# Mutating a nanobody against an IPExxxVDY family protein

The target is a bacterial IPExxxVDY family protein: MFFNRIKTKSSQRFLTTVLNSRNKEFNSDKIQSVGIIFDYNNFQDYDFFKLMFTDLGLNINRLRFIAMIDSEKDQPNSWDAFYSKENFDWLGHCKNVEVNEFVNFPFDLLLSYYKPNSYELNIVTAMSKANFKVGLSAEDKRLHDLILEIEPKDTSTFKTELIKYLKTLNKI

The starting nanobody, numbered sequentially along its chain: EVQLVESGGGLVQAGGSLGLSCSASGLTFSRFRFGWYRQAPGKQREFVARITAEGRTNYADTVKGRFTISRDNAKNTVYLQMNSLKPEDTAVYYCSSKSIFSPQYWGQGTLVTVSS

Backbone model:
Amino acid sequence: MFFNRIKTKSSQRFLTTVLNSRNKEFNSDKIQSVGIIFDYNNFQDYDFFKLMFTDLGLNINRLRFIAMIDSEKDQPNSWDAFYSKENFDWLGHCKNVEVNEFVNFPFDLLLSYYKPNSYELNIVTAMSKANFKVGLSAEDKRLHDLILEIEPKDTSTFKTELIKYLKTLNKI
Amino acid sequence: EVQLVESGGGLVQAGGSLGLSCSASGLTFSRFRFGWYRQAPGKQREFVARITAEGRTNYADTVKGRFTISRDNAKNTVYLQMNSLKPEDTAVYYCSSKSIFSPQYWGQGTLVTVSS
Repeated sequence: MFFNRIKTKSSQRFLTTVLNSRNKEFNSDKIQSVGIIFDYNNFQDYDFFKLMFTDLGLNINRLRFIAMIDSEKDQPNSWDAFYSKENFDWLGHCKNVEVNEFVNFPFDLLLSYYKPNSYELNIVTAMSKANFKVGLSAEDKRLHDLILEIEPKDTSTFKTELIKYLKTLNKI
Repeated sequence: EVQLVESGGGLVQAGGSLGLSCSASGLTFSRFRFGWYRQAPGKQREFVARITAEGRTNYADTVKGRFTISRDNAKNTVYLQMNSLKPEDTAVYYCSSKSIFSPQYWGQGTLVTVSS
């Protein structure tokens, strides 16, 4: 219990440090690359995003996914990129190679397609070098540039609202 | 050019053991996940084992406890140790690799025949 409190404090300090160090520079560039973060237990419809963005003219090779799973032993039998709580050290730093590559890629758009207020989801959002960050949760408004409070399963509403805002912002 | 080259296939008696190797070139080995797949005649290619860049492993249920995947980053090589082999393990075994920003790469395969 005491060590869990130290670990929680350390990870929250790291999150705040990452959020404070974000060097955001707004631009009006069209979206050509998209990163997407899921909570795998709550959403698994990769094809929805593949179809939506290819219909918008995005090269499918510029779309990347990373998904949180409960445990490494629960890893799905696929080549999609996954991570879990086990990939984090006691300071809250991620040791997953693909997470580190994902967050260091400067996507034009990041979709944080999850609702849970989980450190492991939030820190990947915060660490991402994406130019424009869209999320589903207002629990920590520091994480996103745009928040669409829509349940993950309501993909129809999400698509409609996302496209509306991206057009308004001249990003598509 | 990415190349994955399997070796170590051959004929082995049921109950025996065989070690496969996959030598990788043209990629940053430490950033890639690796796996083994197999295809028996007339069947679809099926997953056998996978190892992450960090060394964590997954196995198909049909091989758990008998097969072991491992990697040696210094040699750019992935291994599949196959123990307690059965005739139904007879297949062409393929090495595969992927990272988050790469396509999936495949080797040419190595034939493993397990005789009864």

All structures and binding effects here are computed predictions, and none has been checked by experiment.

## CDR3 and the target's phenylalanines

The first mutant carries Ser99→Pro in CDR3 and is predicted to be strongly deleterious relative to the starting nanobody, which serves as the template until a mutant surpasses it. Ser99 only grazes target Glu98, yet with proline the complex cannot be placed reliably. Proline restricts the backbone and removes its amide hydrogen, so it may distort the loop that presents binder Ile100 and Phe101.

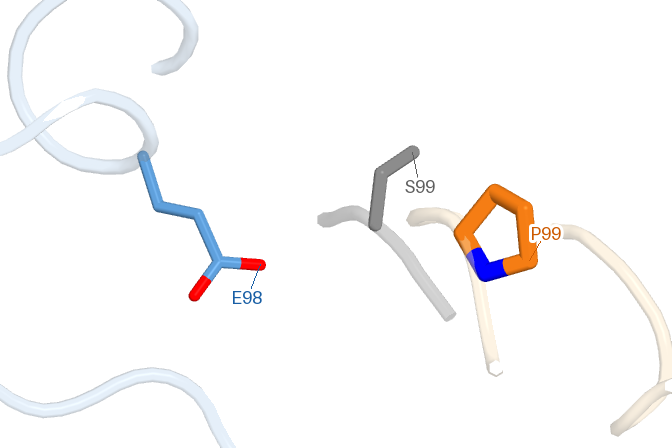
Ser99→Pro near target Glu98, laid onto the template's pose, with the old side chain gray, the new one orange and target residues blue. Throughout, dashed lines are the polar contacts of just the one model drawn; the description keeps to bonds found in a majority of the models.

With Phe101→Val, computed binding goes down. The binder's phenylalanine lies against target Arg64, Glu101, Phe102, Phe105 and Phe107. Valine keeps the backbone hydrogen bond to Arg64, but its side chain reaches only Phe105. It is probably too small to cover this aromatic patch, and the mutation is dropped.

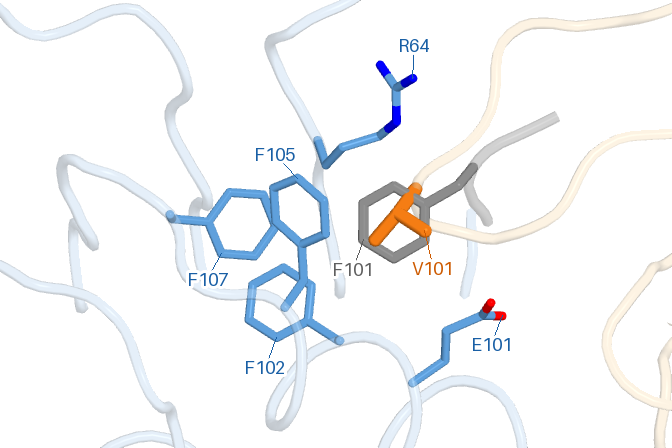
Phe101→Val with target Arg64, Glu101, Phe102, Phe105 and Phe107.

Combining Arg33→Gly in CDR1 with Phe101→Met also makes the modelled interaction weaker. Binder Arg33 forms a salt bridge with target Glu98, hydrogen-bonds to the backbone of Trp79 and Asp80, and rests against Trp79. Glycine gives up nearly all of this. Methionine still reaches target Arg64, Phe105 and Phe107 but loses Glu101 and Phe102. Either mutation could be responsible, and neither is kept.

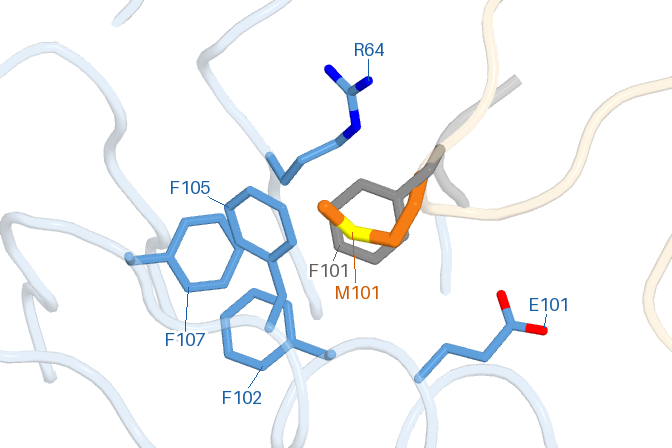
Phe101→Met with target Arg64, Glu101, Phe102, Phe105 and Phe107.

## In and around the target's Trp79 loop

Arg50→Met, in CDR2, is predicted to be neutral. The arginine hydrogen-bonds to target Asn77 and the backbone of Ser78, and leans on Trp79. Methionine retains only the Trp79 contact, which suggests that the polar bonds add little net benefit, perhaps because water competes for them. The template stays as it is.

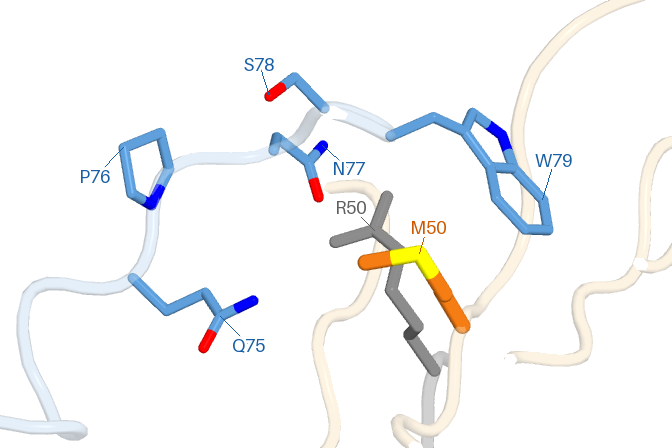
Arg50→Met beside the target stretch from Gln75 to Trp79.

Computed binding holds about level with Ile100→Tyr, so isoleucine stays. It sits against target Ala81, Glu98 and Phe102, while its backbone hydrogen-bonds to Arg64 and Glu98. Tyrosine loses those bonds but extends its side-chain contacts to Arg64 and Glu101 and bonds to the backbone of Phe65. Meanwhile, binder Phe101 loses touch with target Phe102. The site evidently has room for a ring, with gains and losses that seem to cancel.

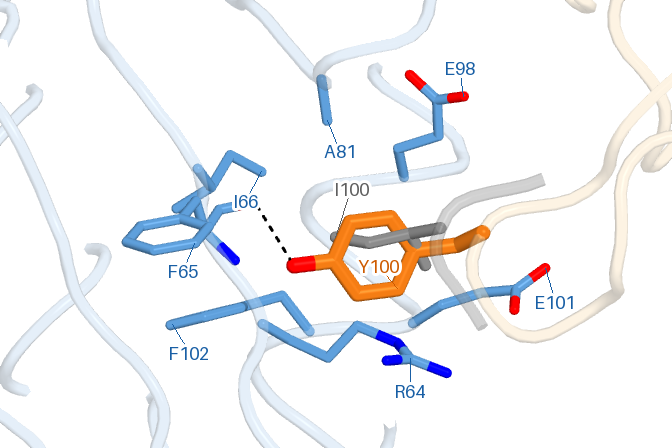
Ile100→Tyr among target Arg64, Phe65, Ala81, Glu98, Glu101 and Phe102.

The pair Asn58→Lys and Ile100→Val is expected to hurt badly. Asn58 in CDR2 is only marginally in contact with the target, whereas lysine lies along target Gln75 and bonds to its backbone. Valine preserves isoleucine's backbone bonds but no longer reaches target Phe102, and binder Arg33 loses its bond to target Asp80. An underfilled hydrophobic site is a plausible cause, though the lysine cannot be ruled out. Both are discarded.

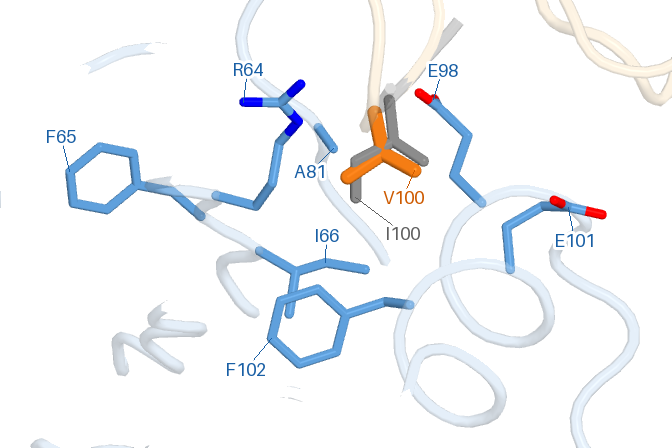
Ile100→Val among target Arg64, Phe65, Ala81, Glu98, Glu101 and Phe102.

Ser96→His, at the base of CDR3, leaves the modelled interaction essentially unchanged and is not adopted. Histidine turns serine's glancing contact with target Trp79 into a fuller one. Binder Arg33, Tyr37, Arg50, Lys98 and Gln104 already surround that tryptophan, so another neighbor may have little to add.

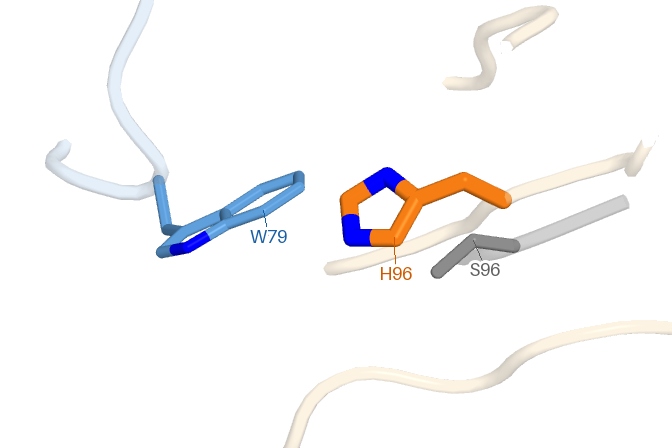
Ser96→His next to target Trp79.

## CDR2 and the binder's face toward Trp79

Glu54→Phe is predicted to be deleterious. The binder's glutamate touches target Asn96 and Val97 and hydrogen-bonds to the Val97 backbone. Phenylalanine cannot make that bond and contacts only Asn96. Its neighbors change too: binder Ala53 leaves Val97, and Arg56 trades its salt bridge with target Glu72 for a backbone bond. This edge of the interface appears to suit a polar side chain better than a ring, and glutamate remains.

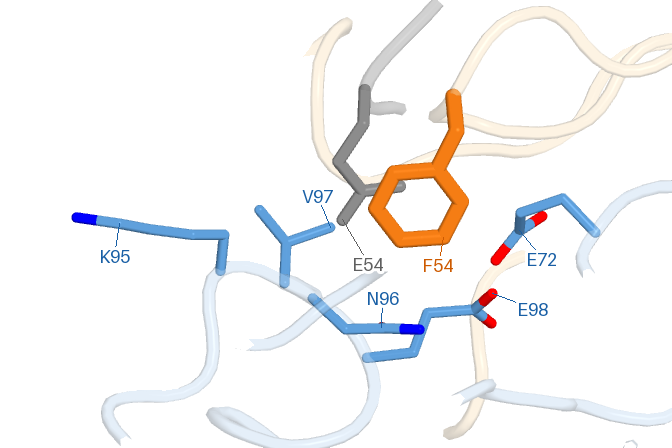
Glu54→Phe with target Glu72, Lys95, Asn96, Val97 and Glu98.

Computed binding drops sharply with Ser97→Phe, which is discarded. Binder Ser97 has just a faint contact with target Trp79, and the mutant yields no dependable model of the complex. There are thus no new contacts to inspect, but a bulky ring may crowd the base of CDR3.

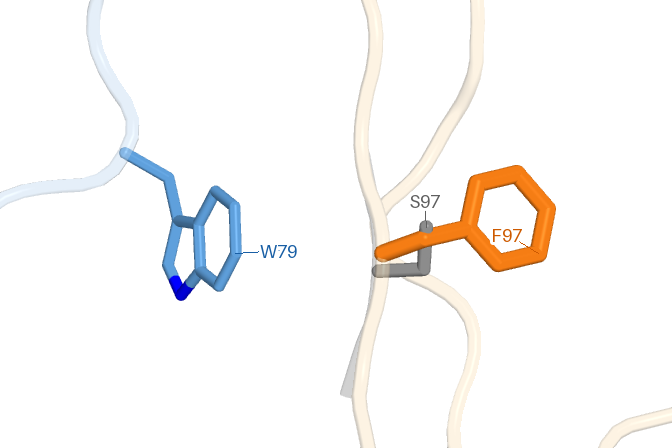
Ser97→Phe near target Trp79.

With Arg56→Ser, the modelled interaction gets stronger. The CDR2 arginine's salt bridge to target Glu72 gives way to a hydrogen bond from serine, which also touches Gln75. Elsewhere, binder Ser96 settles against target Trp79. A salt bridge to a surface loop can cost as much in lost hydration and flexibility as it returns, which may be why a short polar residue does better. This mutant becomes the template.

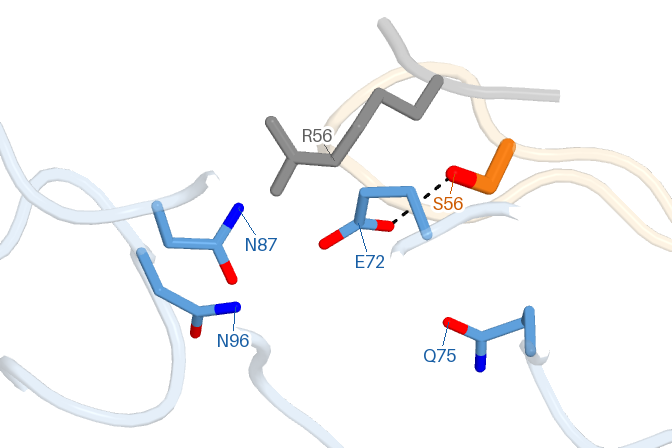
Arg56→Ser with target Glu72, Gln75, Asn87 and Asn96.

Together, Phe34→Glu and Phe101→Gly are predicted to be highly deleterious, and no reliable binding arrangement emerges. Binder Phe34 hardly meets target Trp79. This position usually points into a nanobody's core, where a charge could upset the fold. Glycine at 101 removes the side chain that covers the target's phenylalanines. Either could account for the loss, and neither is carried forward.

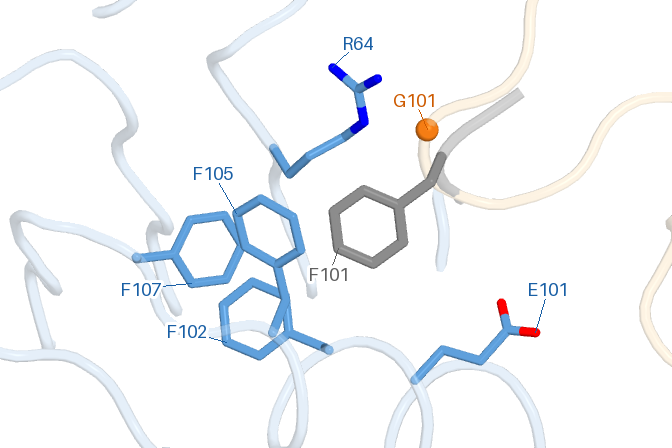
Phe101→Gly laid onto the template's pose, with target Arg64, Glu101, Phe102, Phe105 and Phe107.

Lys98→Arg is expected to hurt substantially, so the binder keeps its lysine. Both side chains are positive and both lie against target Trp79, although binder Ser96 loses its contact with that ring in the mutant. The broader guanidinium group may fit poorly here, but the contacts do not explain so large an effect.

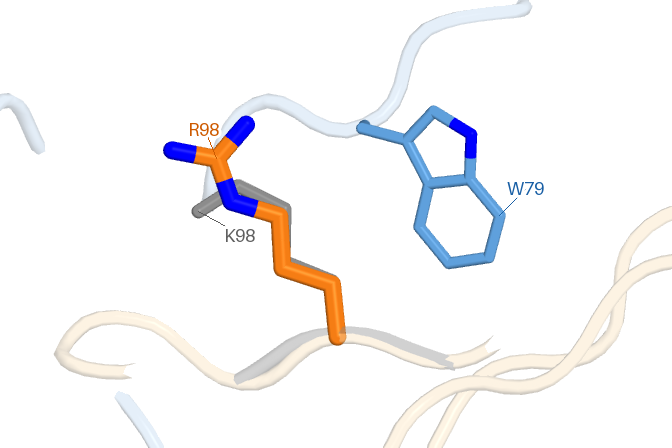
Lys98→Arg against target Trp79.

Arg33→Ile makes the modelled interaction much weaker and is set aside. Isoleucine still touches target Trp79 and Glu98, but it forms neither the salt bridge to Glu98 nor the hydrogen bonds to the Trp79 and Asp80 backbone. Because this is a lone mutation, it points to position 33 needing a positive, hydrogen-donating tip as well as nonpolar contact.

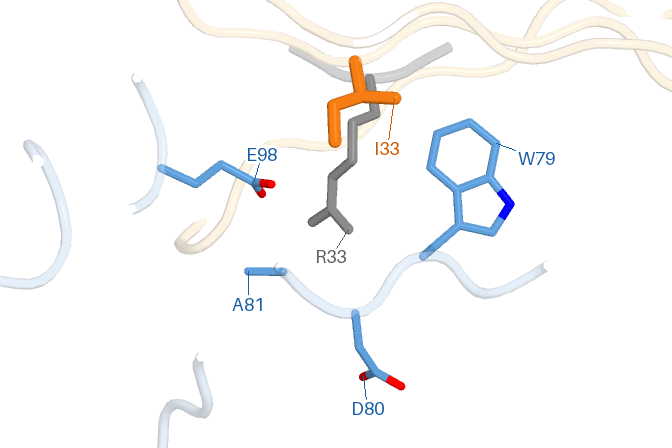
Arg33→Ile with target Trp79, Asp80, Ala81 and Glu98.

## Around target Glu98 and Trp79

The combination of Gly55→Ser and Ile100→Leu is predicted to be beneficial. Neither glycine nor serine at 55 makes a lasting contact with the target. Leucine keeps the backbone bond to target Arg64 and the contacts that isoleucine makes in this template with Glu101 and Phe102. It lets go of Ala81 and Glu98 and leans on Arg64 instead. Its different branching may suit the site, but serine could also contribute by shaping CDR2. Both mutations enter the template.

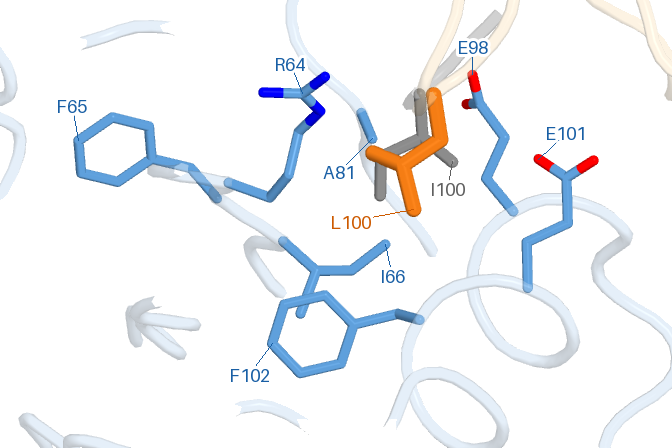
Ile100→Leu among target Arg64, Phe65, Ala81, Glu98, Glu101 and Phe102.

Computed binding goes up with Arg33→Lys. Like arginine, lysine forms the salt bridge to target Glu98, bonds to the backbone of Trp79 and Asp80, and rests against Trp79. Binder Leu100 also gains a backbone hydrogen bond to target Glu101. The compact ammonium group may supply the charge that glycine and isoleucine lack while letting CDR3 seat better. Lysine joins the template.

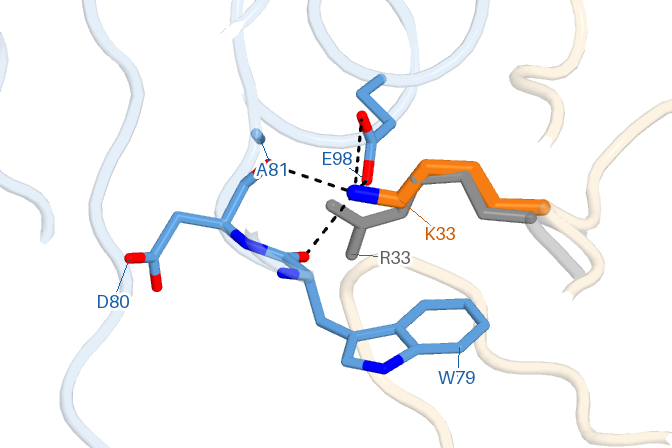
Arg33→Lys with target Trp79, Asp80, Ala81 and Glu98.

For Ser30→Gly with Gln104→Leu, the predicted effect is neutral. Binder position 30 only brushes target Val97 in either form, and leucine lies against target Trp79 as glutamine does. Binder Asn58 loses a contact with target Asn77. The extra hydrophobicity brings no evident advantage in this pairing, and the template is unchanged.

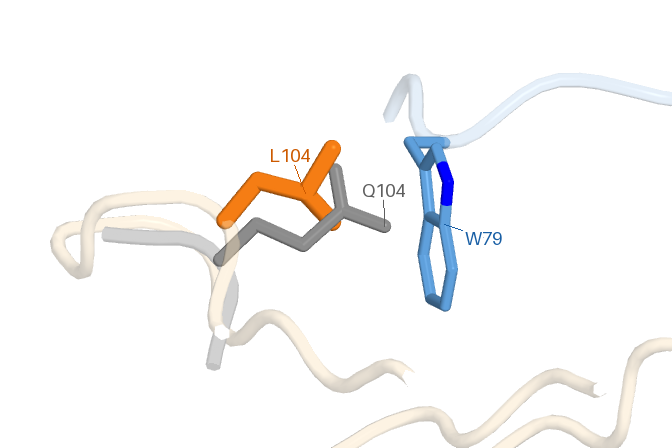
Gln104→Leu beside target Trp79.

The modelled interaction gets weaker when Thr52→Leu accompanies Glu54→Lys. Leucine maintains threonine's contact with target Gln75. Lysine makes a salt bridge with target Glu72 but abandons Asn96 and the hydrogen bond to the Val97 backbone. Phenylalanine at 54 also forfeits that bond, so its loss is a reasonable suspect, though leucine may share the blame. Neither mutation is retained.

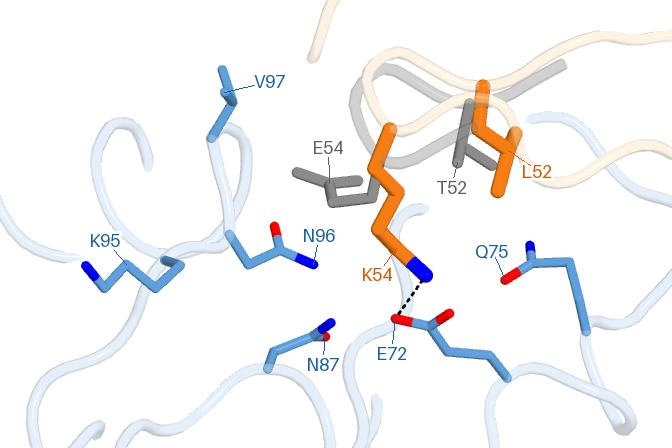
Thr52→Leu and Glu54→Lys with target Glu72, Gln75, Asn87, Lys95, Asn96 and Val97.

Gly35→His is predicted to be severely deleterious, leaving the position of the nanobody on the target uncertain. Binder Gly35 lies at the fringe of contact with target Trp79. Its lack of a side chain may create the space that the tryptophan occupies, which histidine would obstruct. Glycine stays.

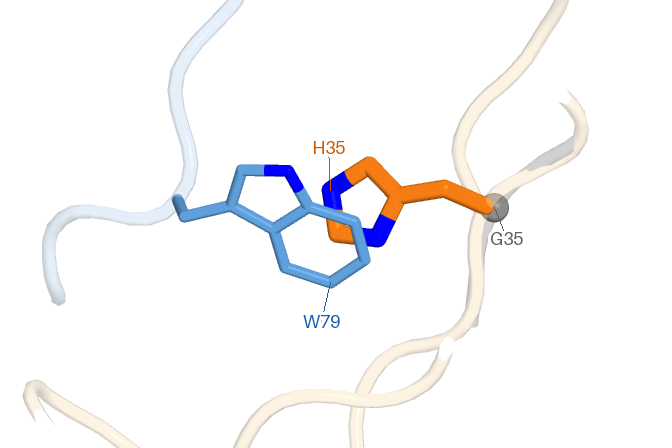
Gly35→His laid onto the template's pose, near target Trp79.

## The interface as a whole

The best design carries Arg33→Lys, Gly55→Ser, Arg56→Ser and Ile100→Leu. Its computed binding is far stronger than that of the starting nanobody, and its interface is modelled with confidence.

Its sequence is: EVQLVESGGGLVQAGGSLGLSCSASGLTFSRFKFGWYRQAPGKQREFVARITAESSTNYADTVKGRFTISRDNAKNTVYLQMNSLKPEDTAVYYCSSKSLFSPQYWGQGTLVTVSS

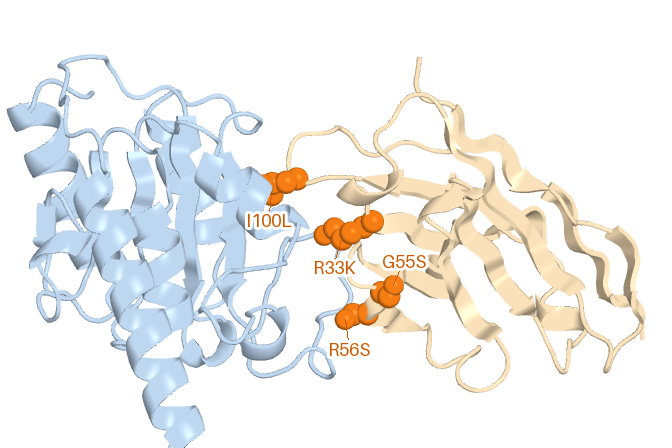
The final complex, with the target pale blue, the binder pale orange and the side chains that differ from the start as orange spheres.

The predictions favor a binder that encloses target Trp79 without crowding it. Binder Lys33, Tyr37, Arg50, Ser96, Lys98 and Gln104 line this site. Position 33 calls for a positive side chain that reaches target Glu98 and the Trp79 and Asp80 backbone, with lysine preferred over arginine. Position 98 also favors lysine. Methionine at 50 and histidine at 96 are tolerated without gain.

At the target's aromatic patch, the models favor large hydrophobic side chains on CDR3. Phenylalanine at binder position 101 covers target Phe105 and Phe107, and every mutant that replaces it fares worse. Leucine at 100, introduced together with Ser55, meets target Arg64, Glu101 and Phe102. Along CDR2, polar groups are favored: Glu54 to bond with the target's Val97 backbone, and a short serine at 56 to bond with target Glu72.

The predictions argue against bulk at binder positions 35 and 97, proline at 99, arginine at 98, an uncharged residue at 33, a small one at 101, and giving up the hydrogen bond at 54. Positions that scarcely touch the target are not necessarily free to change, and an added salt bridge is no guarantee of better computed binding.